Biochemist: The target is a head-tail adaptor protein: MTALYGDTVTILRAGYLVDKYGNPTSQRDWANATRTPVSGVSVQPDVSTEATGDRGTITTGWRLFTPKGRDLDLLATDRVEFDGMALEVDGEIARYRVSGRVHHVEARLKRVTG

The starting antibody Fv, numbered sequentially along each chain, is: VH: QVQLVQSGAEVKKPGSSVKVSCKASGGTFRLNVFSWVRQAPGQGLEWMGWIDPLQGSTNYAQKFQGRVIITADESSNTAYMELNSLKSEDTAVYYCAKGLGRSGYGTASFLPGGLAIWGQGTMVTVSS VL: DIVLTQTPLSLPVSLGDQASISCRSSQSLLTVYGVNYLHWYLQKPGQSPKLLIYKASNRYSGVPDRFSGSGSGTDFTLKISRVEAEDLGVYFCSQNLRSDSITFGAGTKLELK

Structural biologist: The structures and binding outcomes here are all computational predictions, and none has been measured.

Biochemist: What does light-chain Tyr33Phe, in CDR-L1, do?

Structural biologist: The starting antibody has no reliable modelled position on the target, so I can't say what Tyr33 touches. Predicted affinity decreases. The swap removes only a hydroxyl, which may therefore be useful, but the mutant's placement is uncertain too.

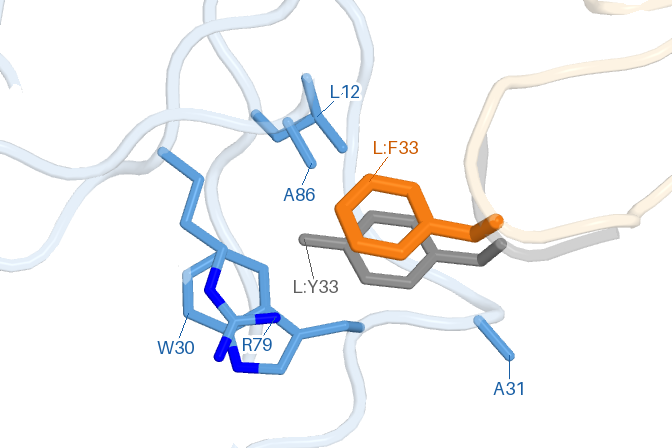
Light-chain Tyr33Phe with target Leu12, Trp30 and Arg79, showing the old side chain in gray, the new in orange and the target's residues in blue. The close-ups each come from a single predicted structure, whose polar contacts are dashed; the discussion ignores those that don't recur across predictions.

Biochemist: And light-chain Tyr37Gly, in the same loop?

Structural biologist: Tyr37's partners are equally unclear. Predicted affinity is lower, and the docking remains unsettled. Glycine gives up the whole ring and may loosen the loop.

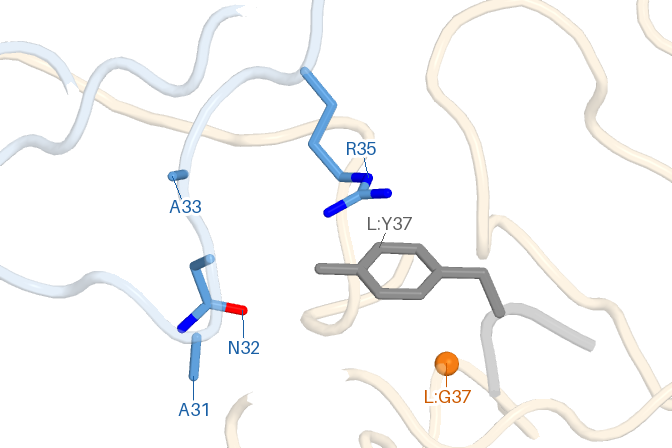
Light-chain Tyr37Gly with target Ala31, Asn32 and Arg35.

Biochemist: How about heavy-chain Pro112Tyr, in CDR-H3?

Structural biologist: Pro112 has no contacts I can trust. The swap lowers predicted affinity. Losing proline's backbone restraint could be the cost, but there is no dependable pose to check that against.

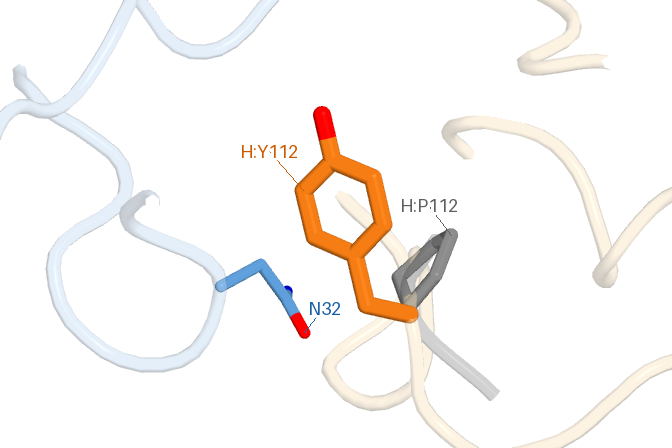
Heavy-chain Pro112Tyr with target Asn32.

Biochemist: Suppose we pair heavy-chain Gly104Tyr, in CDR-H3, with light-chain Ser99Thr, in CDR-L3.

Structural biologist: Neither original residue can be placed against the target. Predicted affinity decreases for the pair. Both add bulk, but with the complex still uncertain, I can't blame either.

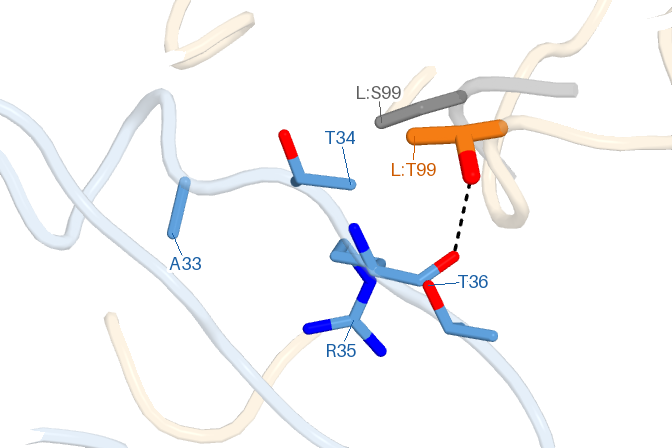
Light-chain Ser99Thr with target Thr34, Arg35 and Thr36.

Biochemist: What about light-chain Tyr33Arg with light-chain Lys55Arg, in CDR-L2?

Structural biologist: The template's pose is too doubtful to give either position a partner. This mutant has lower predicted affinity and no clear docking. Both Tyr33 replacements so far accompany a decline, though here the second swap could be responsible.

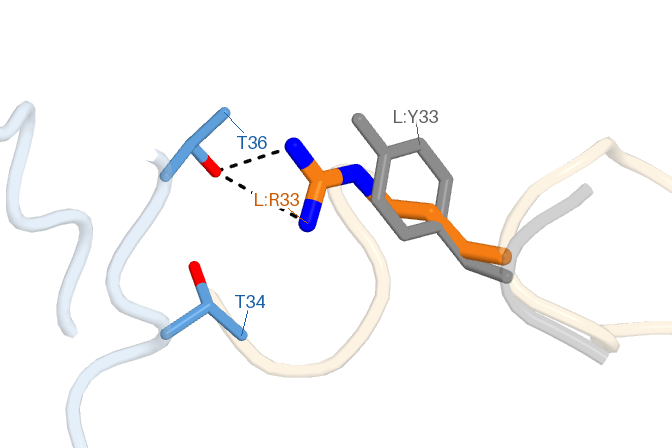
Light-chain Tyr33Arg with target Thr34 and Thr36, the old binder laid onto the new pose.

Biochemist: And light-chain Ser99Pro alone?

Structural biologist: Ser99's contacts are still unknown. Predicted affinity falls, so the starting antibody remains the template. Proline removes both a hydroxyl and a backbone hydrogen-bond donor, but this unresolved complex can't show whether either matters.

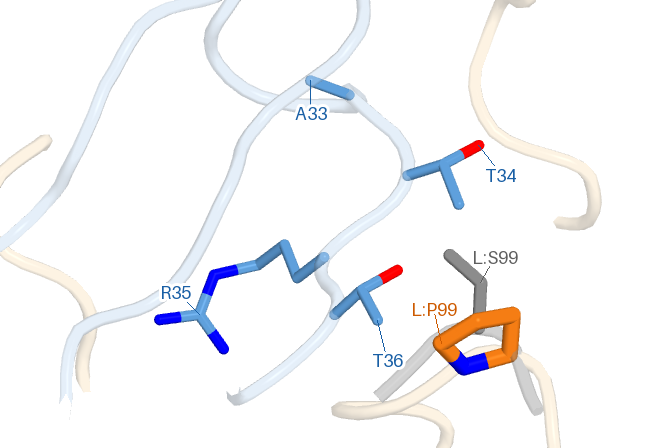
Light-chain Ser99Pro with target Thr34, Arg35 and Thr36.

Biochemist: What happens with heavy-chain Ala108Pro, in CDR-H3, plus light-chain Arg98Tyr, in CDR-L3?

Structural biologist: Neither old side chain has an identifiable partner. Predicted affinity increases, and this becomes the template, now with a credible pose. Tyr98 lies against target Thr10, Arg35 and Pro37, while Pro108 grazes target Thr34. Tyrosine plausibly offers a flat packing surface and avoids repulsion from target Arg35, and proline may stiffen its loop. The two share the credit.

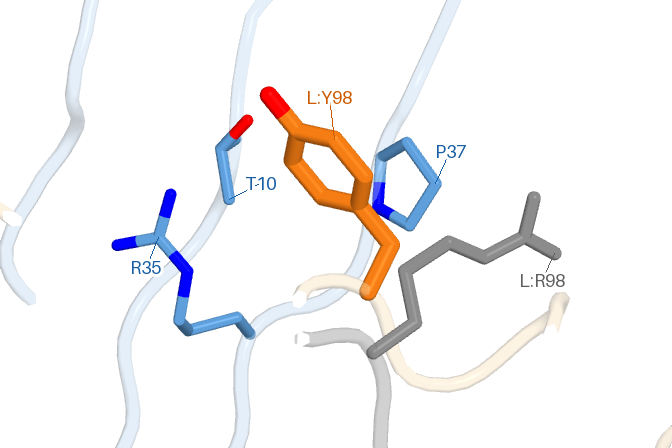
Light-chain Arg98Tyr with target Thr10, Arg35 and Pro37.

Biochemist: What does light-chain Asp100His do on that template?

Structural biologist: Asp100, in CDR-L3, rests on target Pro37. Predicted affinity is higher, so the swap is kept. His100 rests on the same proline, and a ring probably suits that nonpolar surface better than a carboxylate. Elsewhere, light-chain Val32 gains a backbone hydrogen bond to target Glu81.

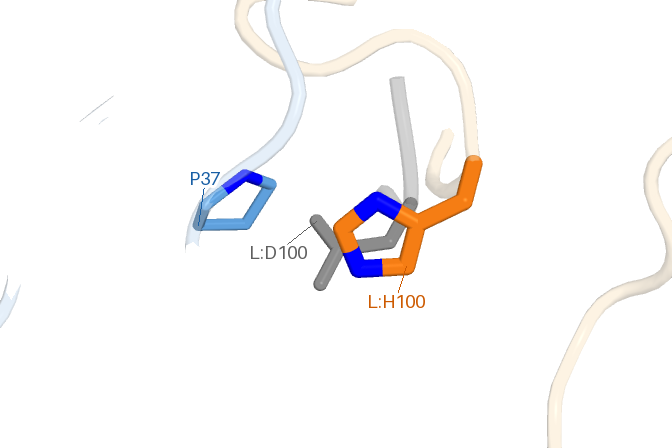
Light-chain Asp100His with target Pro37.

Biochemist: And light-chain Ser99Ala?

Structural biologist: Ser99 now hydrogen-bonds to the backbone of target Arg35 through both its own backbone and its hydroxyl. Predicted affinity is essentially unchanged, and the template keeps serine. Alanine preserves the bond between backbones, suggesting the hydroxyl is dispensable. In hindsight, proline may have disrupted that pairing.

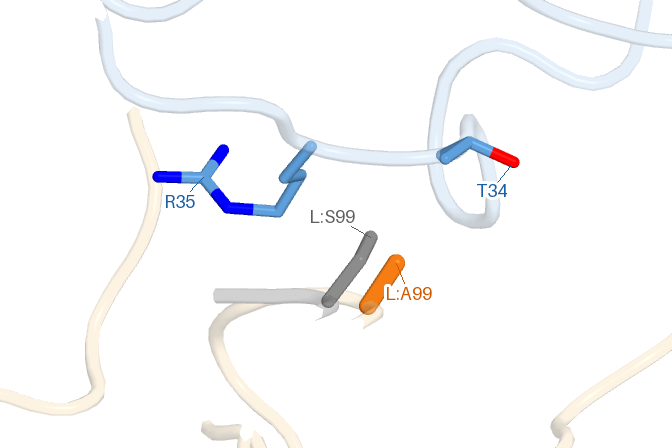
Light-chain Ser99Ala with target Thr34 and Arg35.

Biochemist: How does heavy-chain Leu111Glu, in CDR-H3, fare with light-chain Tyr37Phe?

Structural biologist: Leu111 makes no lasting target contact, while Tyr37 hydrogen-bonds to the backbone of target Ala31. Predicted affinity rises, and both swaps carry forward. Glu111 just brushes target Asn32, and Phe37 packs against target Arg35, without the old hydrogen bond. That packing may compensate, or glutamate may suit a solvent-facing position better than leucine. I can't separate the two.

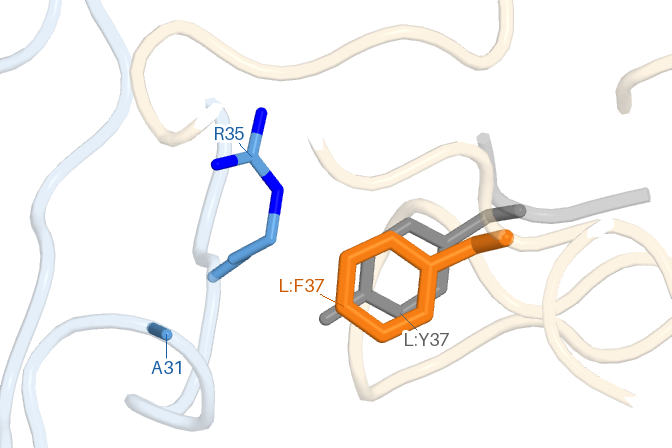
Light-chain Tyr37Phe with target Ala31 and Arg35.

Biochemist: What about heavy-chain Phe110Ser, in CDR-H3, with light-chain Lys55His?

Structural biologist: Both original residues meet target Asn32, Phe110 by packing and Lys55 by a hydrogen bond. Predicted affinity decreases sharply, so the template stands. Neither replacement holds a contact, and the antibody shifts on the target. The shorter side chains probably can't reach Asn32, though either loss could dominate.

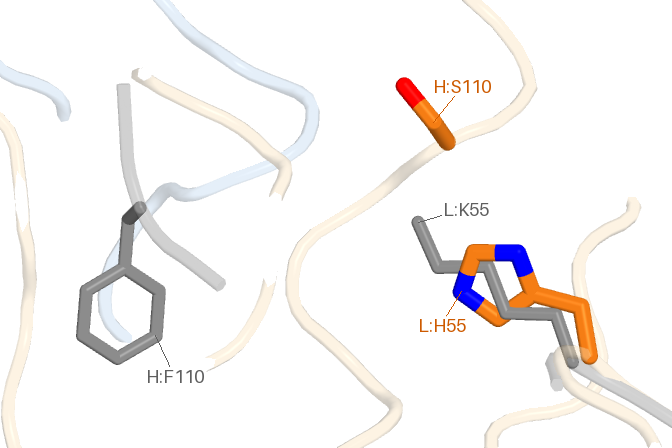
Heavy-chain Phe110Ser and light-chain Lys55His, the old binder laid onto the new pose, with no target residue close enough to draw.

Biochemist: And light-chain Leu30Glu, in CDR-L1?

Structural biologist: Leu30 doesn't consistently touch the target. Predicted affinity holds about level, and leucine stays. Glu30 makes no steady contact either, which may explain the tolerance. Heavy-chain Pro112 picks up packing against target Asn32, with no evident net benefit.

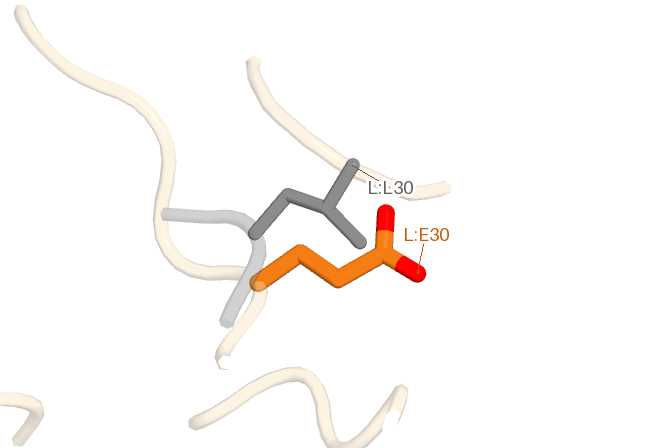
Light-chain Leu30Glu, with no target residue close enough to draw.

Biochemist: What does heavy-chain Gly113Asn, in CDR-H3, do?

Structural biologist: Gly113 has no regular partner on the target. The mutant has higher predicted affinity and becomes the template. Asn113 has no partner either, but heavy-chain Pro112 now packs against target Asn32, and light-chain Ser99 against target Thr34. Replacing glycine may steady the loop. The contacts don't fully explain it, since Pro112 made the same contact in the previous mutant without a gain.

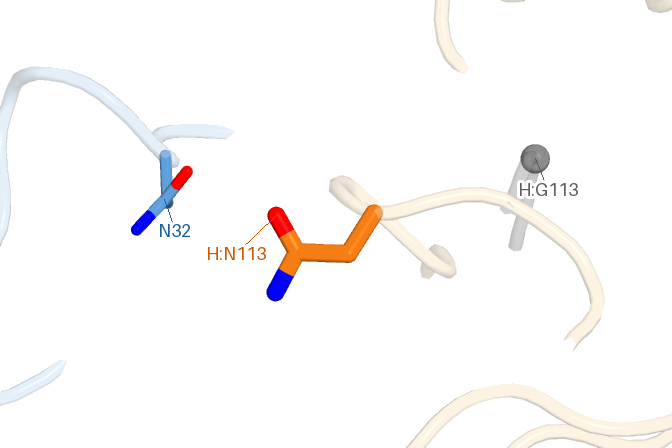
Heavy-chain Gly113Asn with target Asn32, the old binder laid onto the new pose.

Biochemist: And light-chain Phe37Trp with light-chain Tyr98Glu?

Structural biologist: In this template, Phe37 lightly touches target Ala31 and Arg35, and Tyr98 lies against target Arg35 and Pro37. Predicted affinity is much lower, so neither swap is kept. Trp37 meets target Asn32 instead, and Glu98 retains only Pro37, making no salt bridge to Arg35. Heavy-chain Phe110 loses target Asn32, while light-chain Val32 and Ser99 lose target Met85 and Thr34, respectively. Tryptophan may crowd Phe110 out, and glutamate lacks tyrosine's packing face, so either could be at fault.

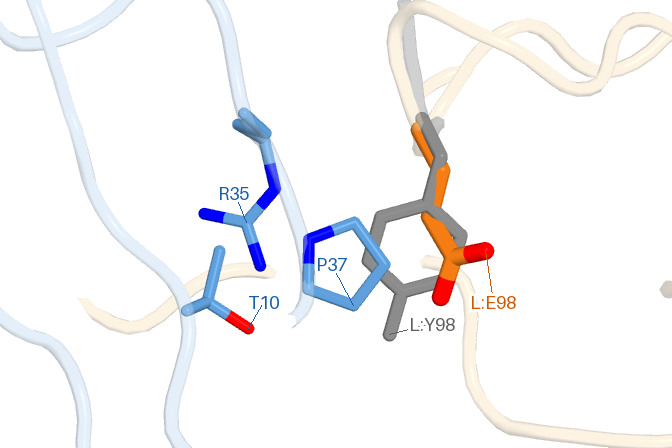
Light-chain Tyr98Glu with target Thr10, Arg35 and Pro37.

Biochemist: Which design is best overall?

Structural biologist: The one carrying heavy-chain Ala108Pro, Leu111Glu and Gly113Asn with light-chain Tyr37Phe, Arg98Tyr and Asp100His. Its predicted affinity is far higher than the starting antibody's, and its interface is modelled with confidence.

Its sequence is: VH: QVQLVQSGAEVKKPGSSVKVSCKASGGTFRLNVFSWVRQAPGQGLEWMGWIDPLQGSTNYAQKFQGRVIITADESSNTAYMELNSLKSEDTAVYYCAKGLGRSGYGTPSFEPNGLAIWGQGTMVTVSS VL: DIVLTQTPLSLPVSLGDQASISCRSSQSLLTVYGVNFLHWYLQKPGQSPKLLIYKASNRYSGVPDRFSGSGSGTDFTLKISRVEAEDLGVYFCSQNLYSHSITFGAGTKLELK

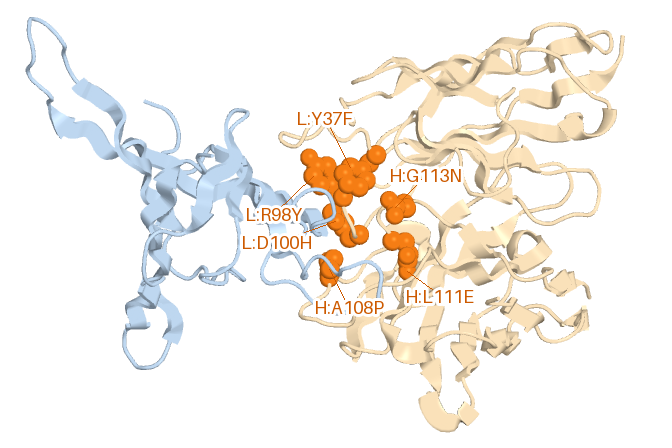
The whole final complex, with the target in pale blue, the binder in pale orange and side chains that differ from the start as orange spheres.

Biochemist: So what does this target want from a binder?

Structural biologist: The predictions favor gripping the target's stretch from Asn32 to Pro37. Along its strand, that means rings at light-chain 98 and 100 against target Pro37, with Tyr98 also covering target Arg35. Light-chain Leu97 and Ser99 hydrogen-bond to that arginine through their backbones, and serine or alanine suits position 99. At target Asn32, the models favor a large hydrophobic side chain and a long hydrogen-bond donor, heavy-chain Phe110 and light-chain Lys55, with heavy-chain Pro112 alongside.

Light-chain Tyr33 packs against target Leu12, Trp30 and Ala31 and hydrogen-bonds to target Arg79, which may be why phenylalanine falls short. Light-chain Val32 covers target Glu81 and Gly84 to Ala86. Heavy-chain Ser103, Tyr105 and Gly106 extend the interface to target Val18, Pro24 and Gly15, while Pro108 meets target Thr34. Just off the interface, asparagine is favored over glycine at heavy-chain 113.

The predictions argue against glycine at light-chain 37, proline at light-chain 99, tyrosine at heavy-chain 112, and shortening both Phe110 and Lys55. They also disfavor tryptophan at light-chain 37 and either charged residue seen at light-chain 98, although that evidence comes only from paired swaps.